# Reshaping a minibinder's interface with a DUF5069 protein

The starting design was a 63-residue minibinder modelled against a DUF5069 domain-containing protein from Opitutaceae, whose sequence here may represent a single domain.

Target: MKLRRPWDELAGCMWLARFFDKARLHLAGKLGPDFEPFFGHKLATDGTFFAHFELSLEEVLPAVAAANDDDDAFAAWFAQRPASSPARIAAWNEIAYNLGKPGHLMERSYAFAKRRYYKTEDPRLDGVFAGIAWDEGYLDEMPRR

Starting design: MDENETEDEREKRLVLENLVGNALGGELNYTEEEEEAIRSIVRKMSPETKEALLELALKIFRR

Predicted complex (target, then binder):
Amino acid sequence: MKLRRPWDELAGCMWLARFFDKARLHLAGKLGPDFEPFFGHKLATDGTFFAHFELSLEEVLPAVAAANDDDDAFAAWFAQRPASSPARIAAWNEIAYNLGKPGHLMERSYAFAKRRYYKTEDPRLDGVFAGIAWDEGYLDEMPRR
Amino acid sequence: MDENETEDEREKRLVLENLVGNALGGELNYTEEEEEAIRSIVRKMSPETKEALLELALKIFRR
């Protein structure tokens, strides 16, 4: 199973491409046991994403099903949501890119994971997006902002 | 605040408080009353719930 990277965009919005991949796999019953318990979970990045854009799975999953494998259709649906203004998308991208870094949301949870799970001194491993990239083998591809 | 708290217990408590705060809307500035409510929620958790949420905290960022 391969998901798009956390910083990949649909409608200019980070996380959305990855969420769309997860959601299609979820609807097909193929997301898998390592991901399914966290899909749309309030405490996960999906939950932070939903809270920022005032979304729920109840409205999002039918839109995913209707778009199927059409990125442009799903991006258009998302861009039409009341809370999906360009300003809120830009604000989300700043929040999401910095999740887990010092002074940002999830700081203590990420530091805990770095200490107890990652156990590496790699300075590039500095937040949630970097952590995903490290796990999935593409940390070298992460844009520096 | 318990003065007999080990460093490990303190780390776990702060992680749990952070998770509860994030679940309540992700605000960075809480009133004293809101902060005490967060602490009270964590303090009243069973040991089993605390362990489940700490395990969740290790996995949440990898999904």

The binder's first helix lay along the target helix bearing Arg108, Ser109, Phe112 and Arg116, with binder Asp8 and Glu11 forming salt bridges to that last arginine. Its third helix sat between target Phe38 and Phe112, and its short tail reached target Phe35, Val128 and Asp135.

Every structure and effect described here came from a computer's prediction of the interface, not from measurement. Each variant was built on the running best and compared with it. Changes always refer to binder residues.

## 1. Ala23Val

Ala23, in the binder's first helix, made a backbone hydrogen bond to target Lys42. With valine there, the design ranked about the same, so the start remained the running best. Val23 rested against target Leu43 but lacked the hydrogen bond, perhaps an even trade.

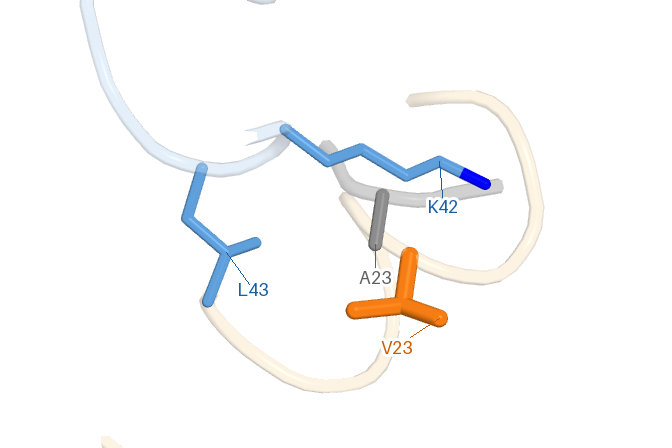
Ala23Val beside target Lys42 and Leu43, with the old side chain gray, the new one orange and target residues blue. Only one of the repeated predictions is pictured each time, with dashes for its possible hydrogen bonds; only those that persist from model to model count as bonds in the text.

## 2. Leu28Tyr

The binder's loop residue Leu28 only grazed target Leu105. Tyrosine left predicted affinity essentially unchanged and was not kept. Its ring made fuller contact with Leu105, but that extra packing apparently added little.

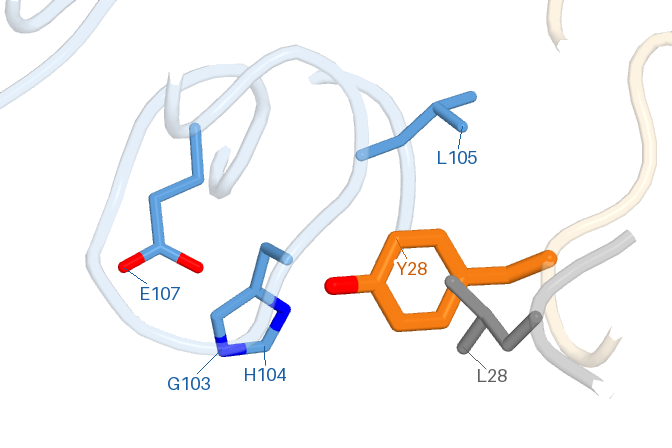
Leu28Tyr near target Gly103, His104, Leu105 and Glu107.

## 3. Phe61Val

Phe61, at the start of the binder's tail, packed against target Met106, Ser109 and Val128. The valine variant ranked far better and became the running best.

Val61 kept all those partners and added target Tyr110. Elsewhere, binder Val15, Leu56 and Ile60 gained contacts with target Arg108, His41 and Met106, respectively. The ring had probably been too bulky for this site, and a compact hydrophobic side chain may have let both helices settle closer.

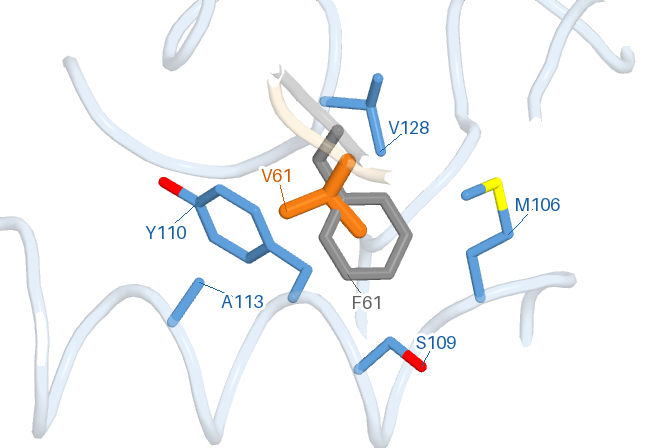
Phe61Val among target Met106, Ser109, Tyr110 and Val128.

## 4. Arg63Ile

The binder's last residue, Arg63, lay against target Asp34, Phe35 and Phe38, with hydrogen bonds to target Lys22 and the Asp34 backbone. Predicted affinity was higher with isoleucine, and the change was carried forward.

Ile63 contacted target Phe35, Phe38 and Ala44, while its backbone bonded to target Arg18 and Lys22. A nonpolar side chain likely suited this aromatic patch better than a charged one, even though binder Ile60 lost touch with Phe38.

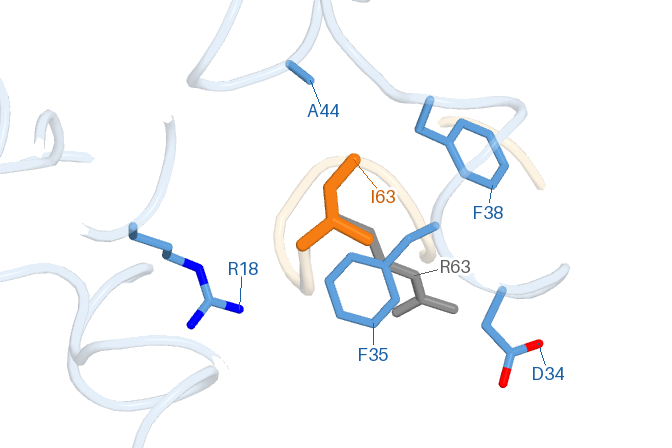
Arg63Ile with target Arg18, Asp34, Phe35, Phe38 and Ala44.

## 5. Leu56Ser and Leu58Trp

In the binder's third helix, Leu56 touched target Phe38 and His41, and Leu58 touched target Phe112 and Ala113. Replacing both was expected to hurt greatly, so the leucines stayed.

Ser56 retained only Phe38, while Trp58 exchanged Phe112 for target Tyr117. Either the loss of hydrophobic surface on one side or added bulk on the other could have unsettled the helix.

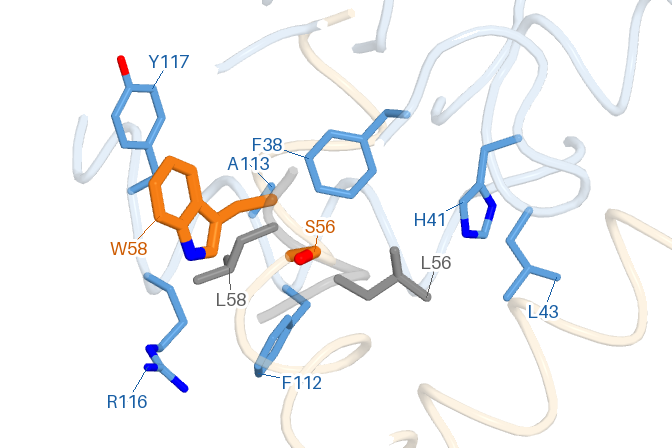
Leu56Ser and Leu58Trp with target Phe38, His41, Phe112, Ala113 and Tyr117.

## 6. Asp8Ser, Glu11Met, Leu54Thr and Lys59Phe

Binder Asp8 formed salt bridges with target Arg115 and Arg116, and binder Glu11 with Arg115. Glu11 and Leu54 also leaned on target Phe112, and Lys59 on target Phe38. The variant ranked far worse and was dropped.

It could not be placed reliably on the target, so its new contacts were unknown. Removing both acids opposite the arginines was a plausible cause, but could not be separated from the other changes.

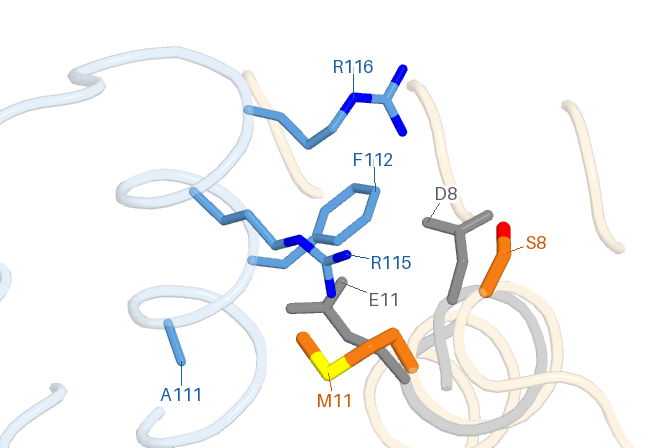
Asp8Ser and Glu11Met with target Phe112, Arg115 and Arg116.

## 7. Leu19Ile and Leu58Phe

Binder Leu19 brushed target Leu43 and Ser109, while Leu58 sat against target Phe112 and Ala113. Predicted affinity was much lower for this pair, and neither change was kept.

Ile19 remained peripheral, and Phe58 added target Arg116. However, binder Ala23 lost its hydrogen bond to target Lys42, and binder Ile60 parted from target Met106. The ring may have gained local contact at the expense of the wider fit.

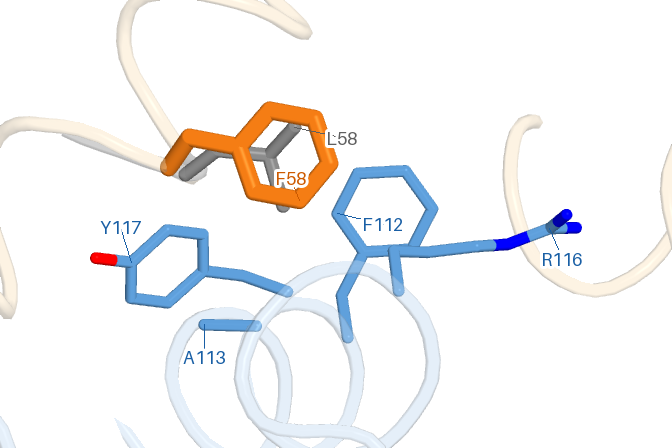
Leu58Phe beside target Phe112, Ala113, Arg116 and Tyr117.

## 8. Leu19Val and Val61Tyr

Binder Leu19 lightly touched target Leu43 and Ser109, and Val61 nestled among target Ser109, Tyr110 and Val128. These changes were expected to reduce affinity sharply and were set aside.

Val19 made the same faint contacts. Tyr61 met target Met106, Ser109 and Val128, just as the original phenylalanine had, and binder Leu56 and Ile60 lost the contacts that had arrived with Val61. This suggested renewed crowding at position 61, although Leu19Val may have contributed.

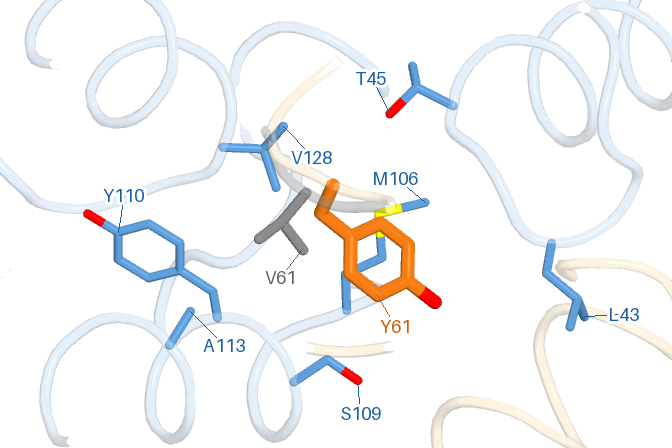
Val61Tyr among target Met106, Ser109, Tyr110 and Val128.

## 9. Asn18Glu and Asn22Ile

In the binder's first helix, Asn18 lay against target Arg108, and Asn22 scarcely reached target Lys42 and Leu43. Together the changes were expected to enhance affinity, and the variant became the running best.

Glu18 hydrogen-bonded to the target backbone from Met106 through Ser109, and to the Ser109 side chain. Ile22 packed against target Leu43 and Leu105. A carboxylate suits the start of a helix, where backbone NH groups lack partners, and isoleucine suits a leucine patch. Either or both could have explained the gain.

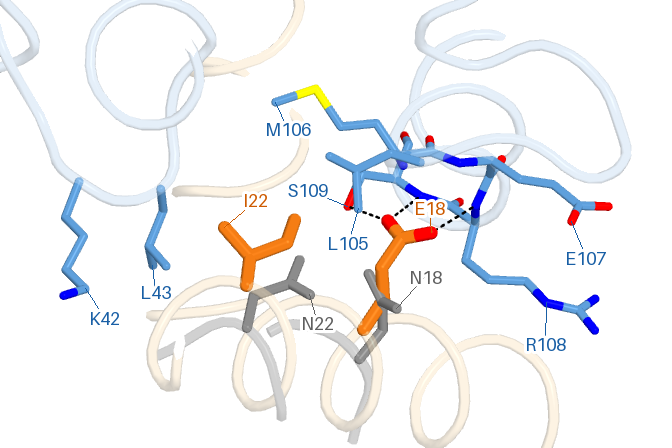
Asn18Glu and Asn22Ile with target Leu43 and the stretch from Leu105 to Ser109.

## 10. Asp8Glu, Leu14Gln, Arg62Asn and Ile63Trp

Binder Asp8 paired with target Arg116, and Leu14 touched target Arg108. In the tail, Arg62 engaged target Tyr117 and Asp135, while Ile63 covered target Phe35, Phe38 and Ala44. This combination ranked far worse and was discarded.

Gln14 hydrogen-bonded to Arg108, and Asn62 to target Tyr117 and Tyr118, but the salt bridges from positions 8 and 62 vanished, and Trp63 missed Ala44. The added hydrogen bonds apparently could not offset the lost charge pairing and fit.

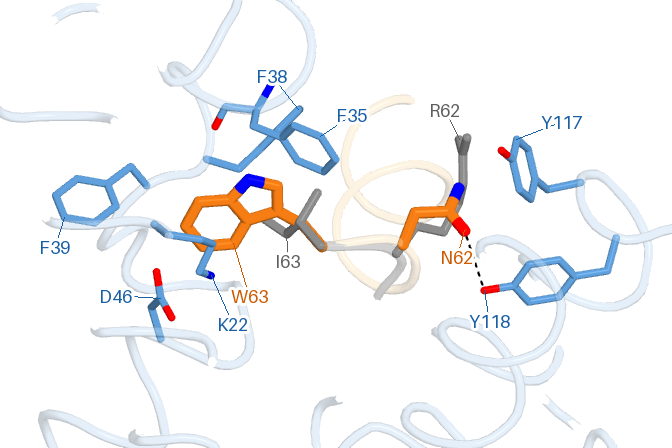
Arg62Asn and Ile63Trp with target Phe35, Phe38, Tyr117 and Tyr118.

## 11. Asp8Glu and Leu58Tyr

Binder Asp8 held a salt bridge to target Arg116, and Leu58 contacted target Phe112, Ala113 and Arg116. Predicted affinity was lower, leaving the running best in place.

Glu8 only skimmed Arg116, and Tyr58 no longer packed against it. Both changes thus loosened contact with the same arginine, a likely reason for the decline. Preserving a charge does not guarantee preserving a salt bridge, which also depends on geometry.

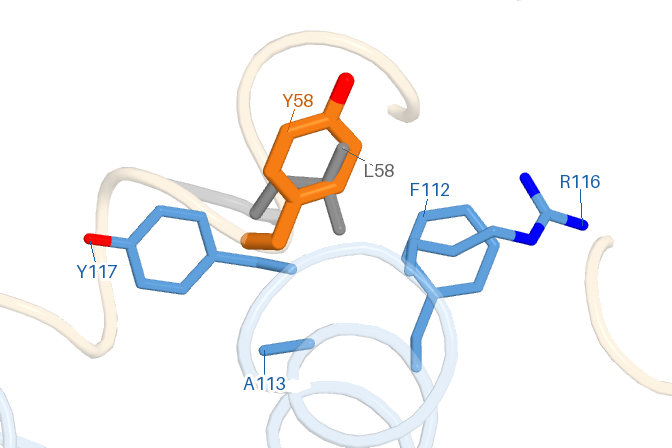
Leu58Tyr beside target Phe112, Ala113, Arg116 and Tyr117.

## 12. Ile60Trp and Ile63Asp

Binder Ile60 rested on target Phe38, Leu43 and Ala44, next to Ile63 on target Phe35, Phe38 and Ala44. The pair was expected to hurt substantially, and both isoleucines were retained.

Trp60 kept the same partners. Asp63 preserved the backbone hydrogen bonds but lost Phe35 and Ala44. Placing a charge on this nonpolar patch was probably costly, though the bulk of tryptophan may also have mattered.

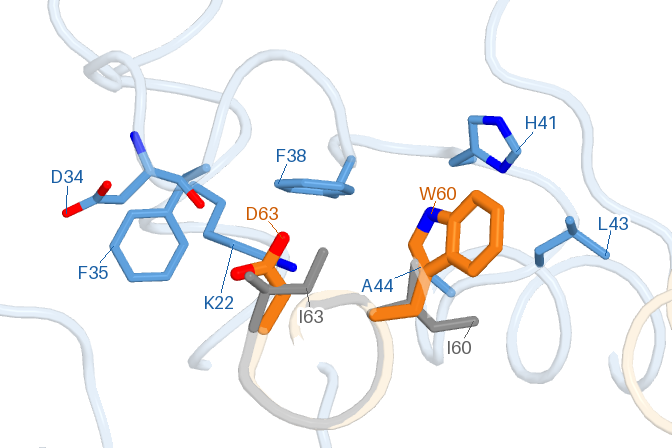
Ile60Trp and Ile63Asp with target Phe35, Phe38, Leu43 and Ala44.

## 13. Glu3Pro, Ile22Leu, Gly26Pro and Glu27Thr

The binder's loop residues Glu3, Gly26 and Glu27 had no consistent target partners, whereas Ile22 contacted target Leu43 and Leu105. The variant ranked better, and all four changes were carried forward.

Pro26 settled against target Thr48, Ala51 and Leu105. Leu22 and Thr27 made only glancing contacts, and Pro3 still had no steady partner. Proline at position 26 may have supplied new packing while stiffening the loop, but its effect was never isolated.

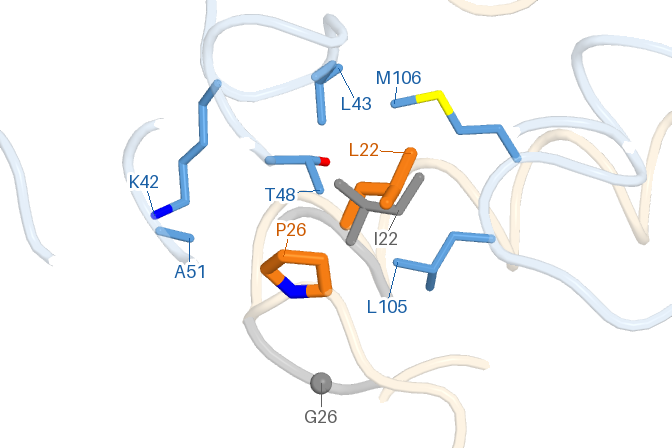
Ile22Leu and Gly26Pro with target Leu43, Thr48, Ala51 and Leu105.

## 14. Ile60Val

Binder Ile60 lay against target Phe38, Leu43 and Ala44. Shortening it made little difference to predicted affinity, so isoleucine stayed. Val60 reached the same residues, suggesting that the extra carbon was dispensable.

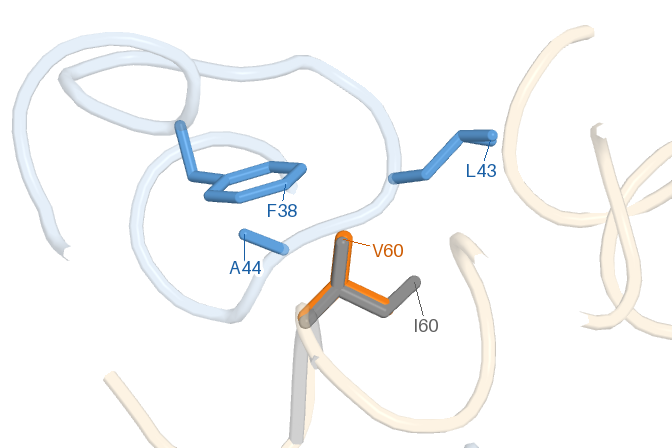
Ile60Val beside target Phe38, Leu43 and Ala44.

## 15. Ile63Phe

Binder Ile63 touched target Phe35, Phe38 and Ala44, with backbone bonds to target Arg18 and Lys22. Phenylalanine ranked roughly level and was not adopted. It kept Lys22 and both aromatic partners and added target Asp34, but lost Arg18 and Ala44. The chain end seemed able to accommodate more than one hydrophobic shape.

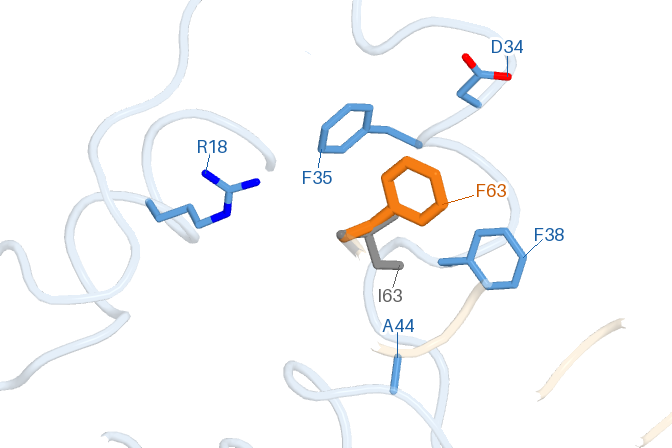
Ile63Phe with target Arg18, Asp34, Phe35, Phe38 and Ala44.

## 16. Glu11Asn, Thr27Val, Leu56Glu and Arg62Tyr

Binder Glu11 touched target Phe112 and bridged to target Arg115 and Arg116, while Arg62 engaged target Tyr117 and Asp135. Thr27 grazed target Leu105, and Leu56 met target Phe38. Predicted affinity was far lower, and the variant was dropped.

Asn11 lost steady contact, and binder Asp8 lost its salt bridge too. Tyr62 hydrogen-bonded to target Tyr118 but offered Asp135 no opposite charge. Val27 and Glu56 kept their predecessors' partners. Lost salt bridges were a likely cause, possibly compounded by an acid against Phe38.

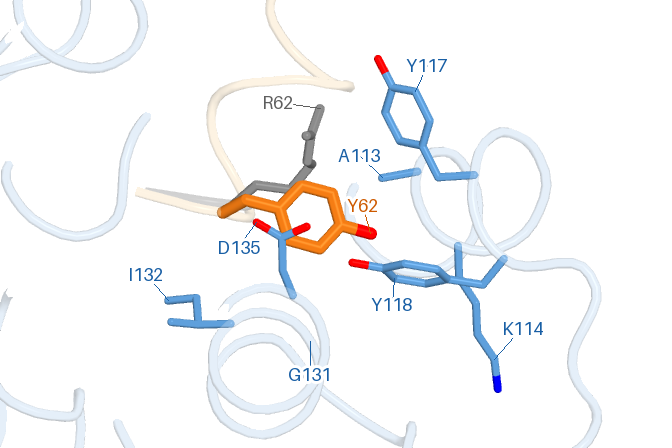
Arg62Tyr among target Tyr117, Tyr118, Gly131 and Asp135.

## 17. Arg10Lys

Binder Arg10 sat near target Arg108, another positive charge. Lysine was expected neither to help nor to hurt appreciably, and arginine remained. Lys10 made no lasting target contact, so any repulsion it relieved had probably been weak.

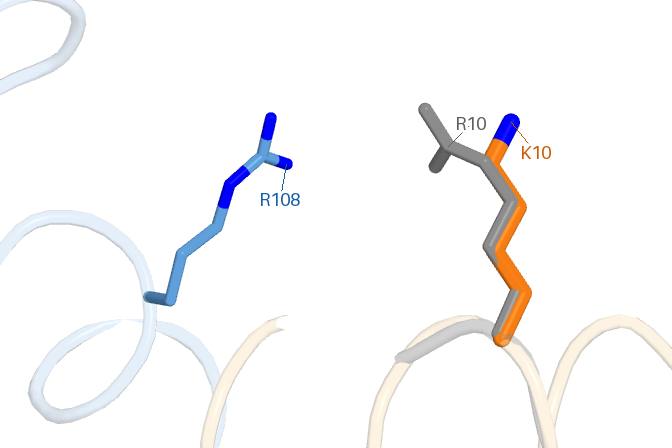
Arg10Lys with target Arg108.

## 18. Leu19Ile, Leu22Phe, Val61Phe and Ile63Arg

Binder Leu19 and Leu22 made light contacts around target Leu43. Val61 sat against target Ser109 and Val128, and Ile63 against target Phe35, Phe38 and Ala44. The variant ranked far worse and was not kept.

Ile19 stayed marginal. Phe22 spread across target Leu43, Thr48, Leu105 and Met106, while binder Pro26 lost target Thr48 and Ala51. Phe61 and Arg63 largely resumed their starting contacts. Reversing two earlier gains probably explained much of the drop, and Phe22 may also have displaced the proline.

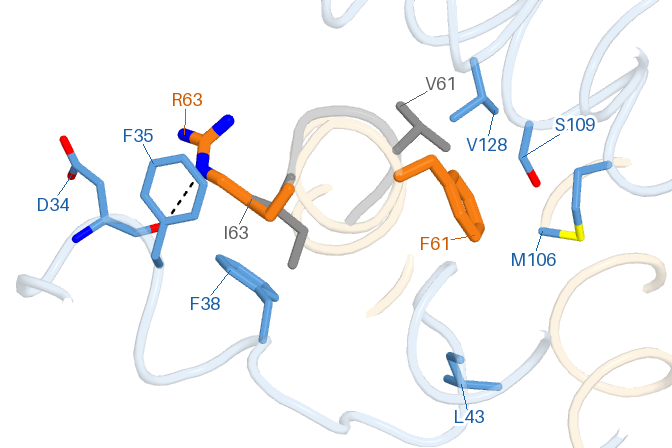
Val61Phe and Ile63Arg with target Asp34, Phe35, Phe38, Met106, Ser109 and Val128.

## The final design and what the target favored

The overall best was variant 13: MDPNETEDEREKRLVLEELVGLALGPTLNYTEEEEEAIRSIVRKMSPETKEALLELALKIVRI

It carried Glu3Pro, Asn18Glu, Asn22Leu, Gly26Pro, Glu27Thr, Phe61Val and Arg63Ile. It ranked far better than the start, and its interface was predicted with confidence.

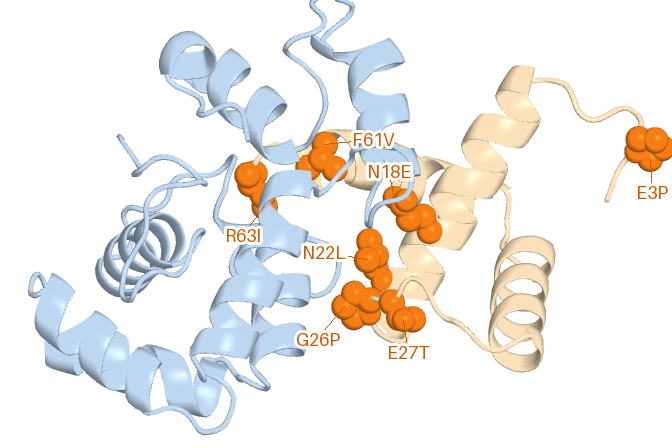
The final complex, with the target pale blue, the binder pale orange and side chains that differ from the start shown as orange spheres.

The clearest preferences came from single changes in the binder's tail. The predictions favored compact valine at position 61, against target Ser109 and Val128, and a hydrophobic residue such as isoleucine or phenylalanine at 63, against target Phe35 and Phe38. At binder position 60, isoleucine and valine served about equally.

Grouped changes gave less direct evidence. They favored glutamate at binder position 18, facing the start of a target helix, and proline at 26, against target Thr48, Ala51 and Leu105. They also supported keeping binder Leu56 and Leu58, along with the charged partners: binder Asp8 and Glu11 for target Arg115 and Arg116, and binder Arg62 for target Asp135.

The predictions disfavored phenylalanine at binder position 61 and arginine at 63. Variants with tyrosine at 61, aromatic rings at 58, aspartate at 63 or broken salt bridges also ranked worse, though always with several changes at once. Overall, the favored binder combined modestly sized hydrophobic side chains with well-placed charges around them.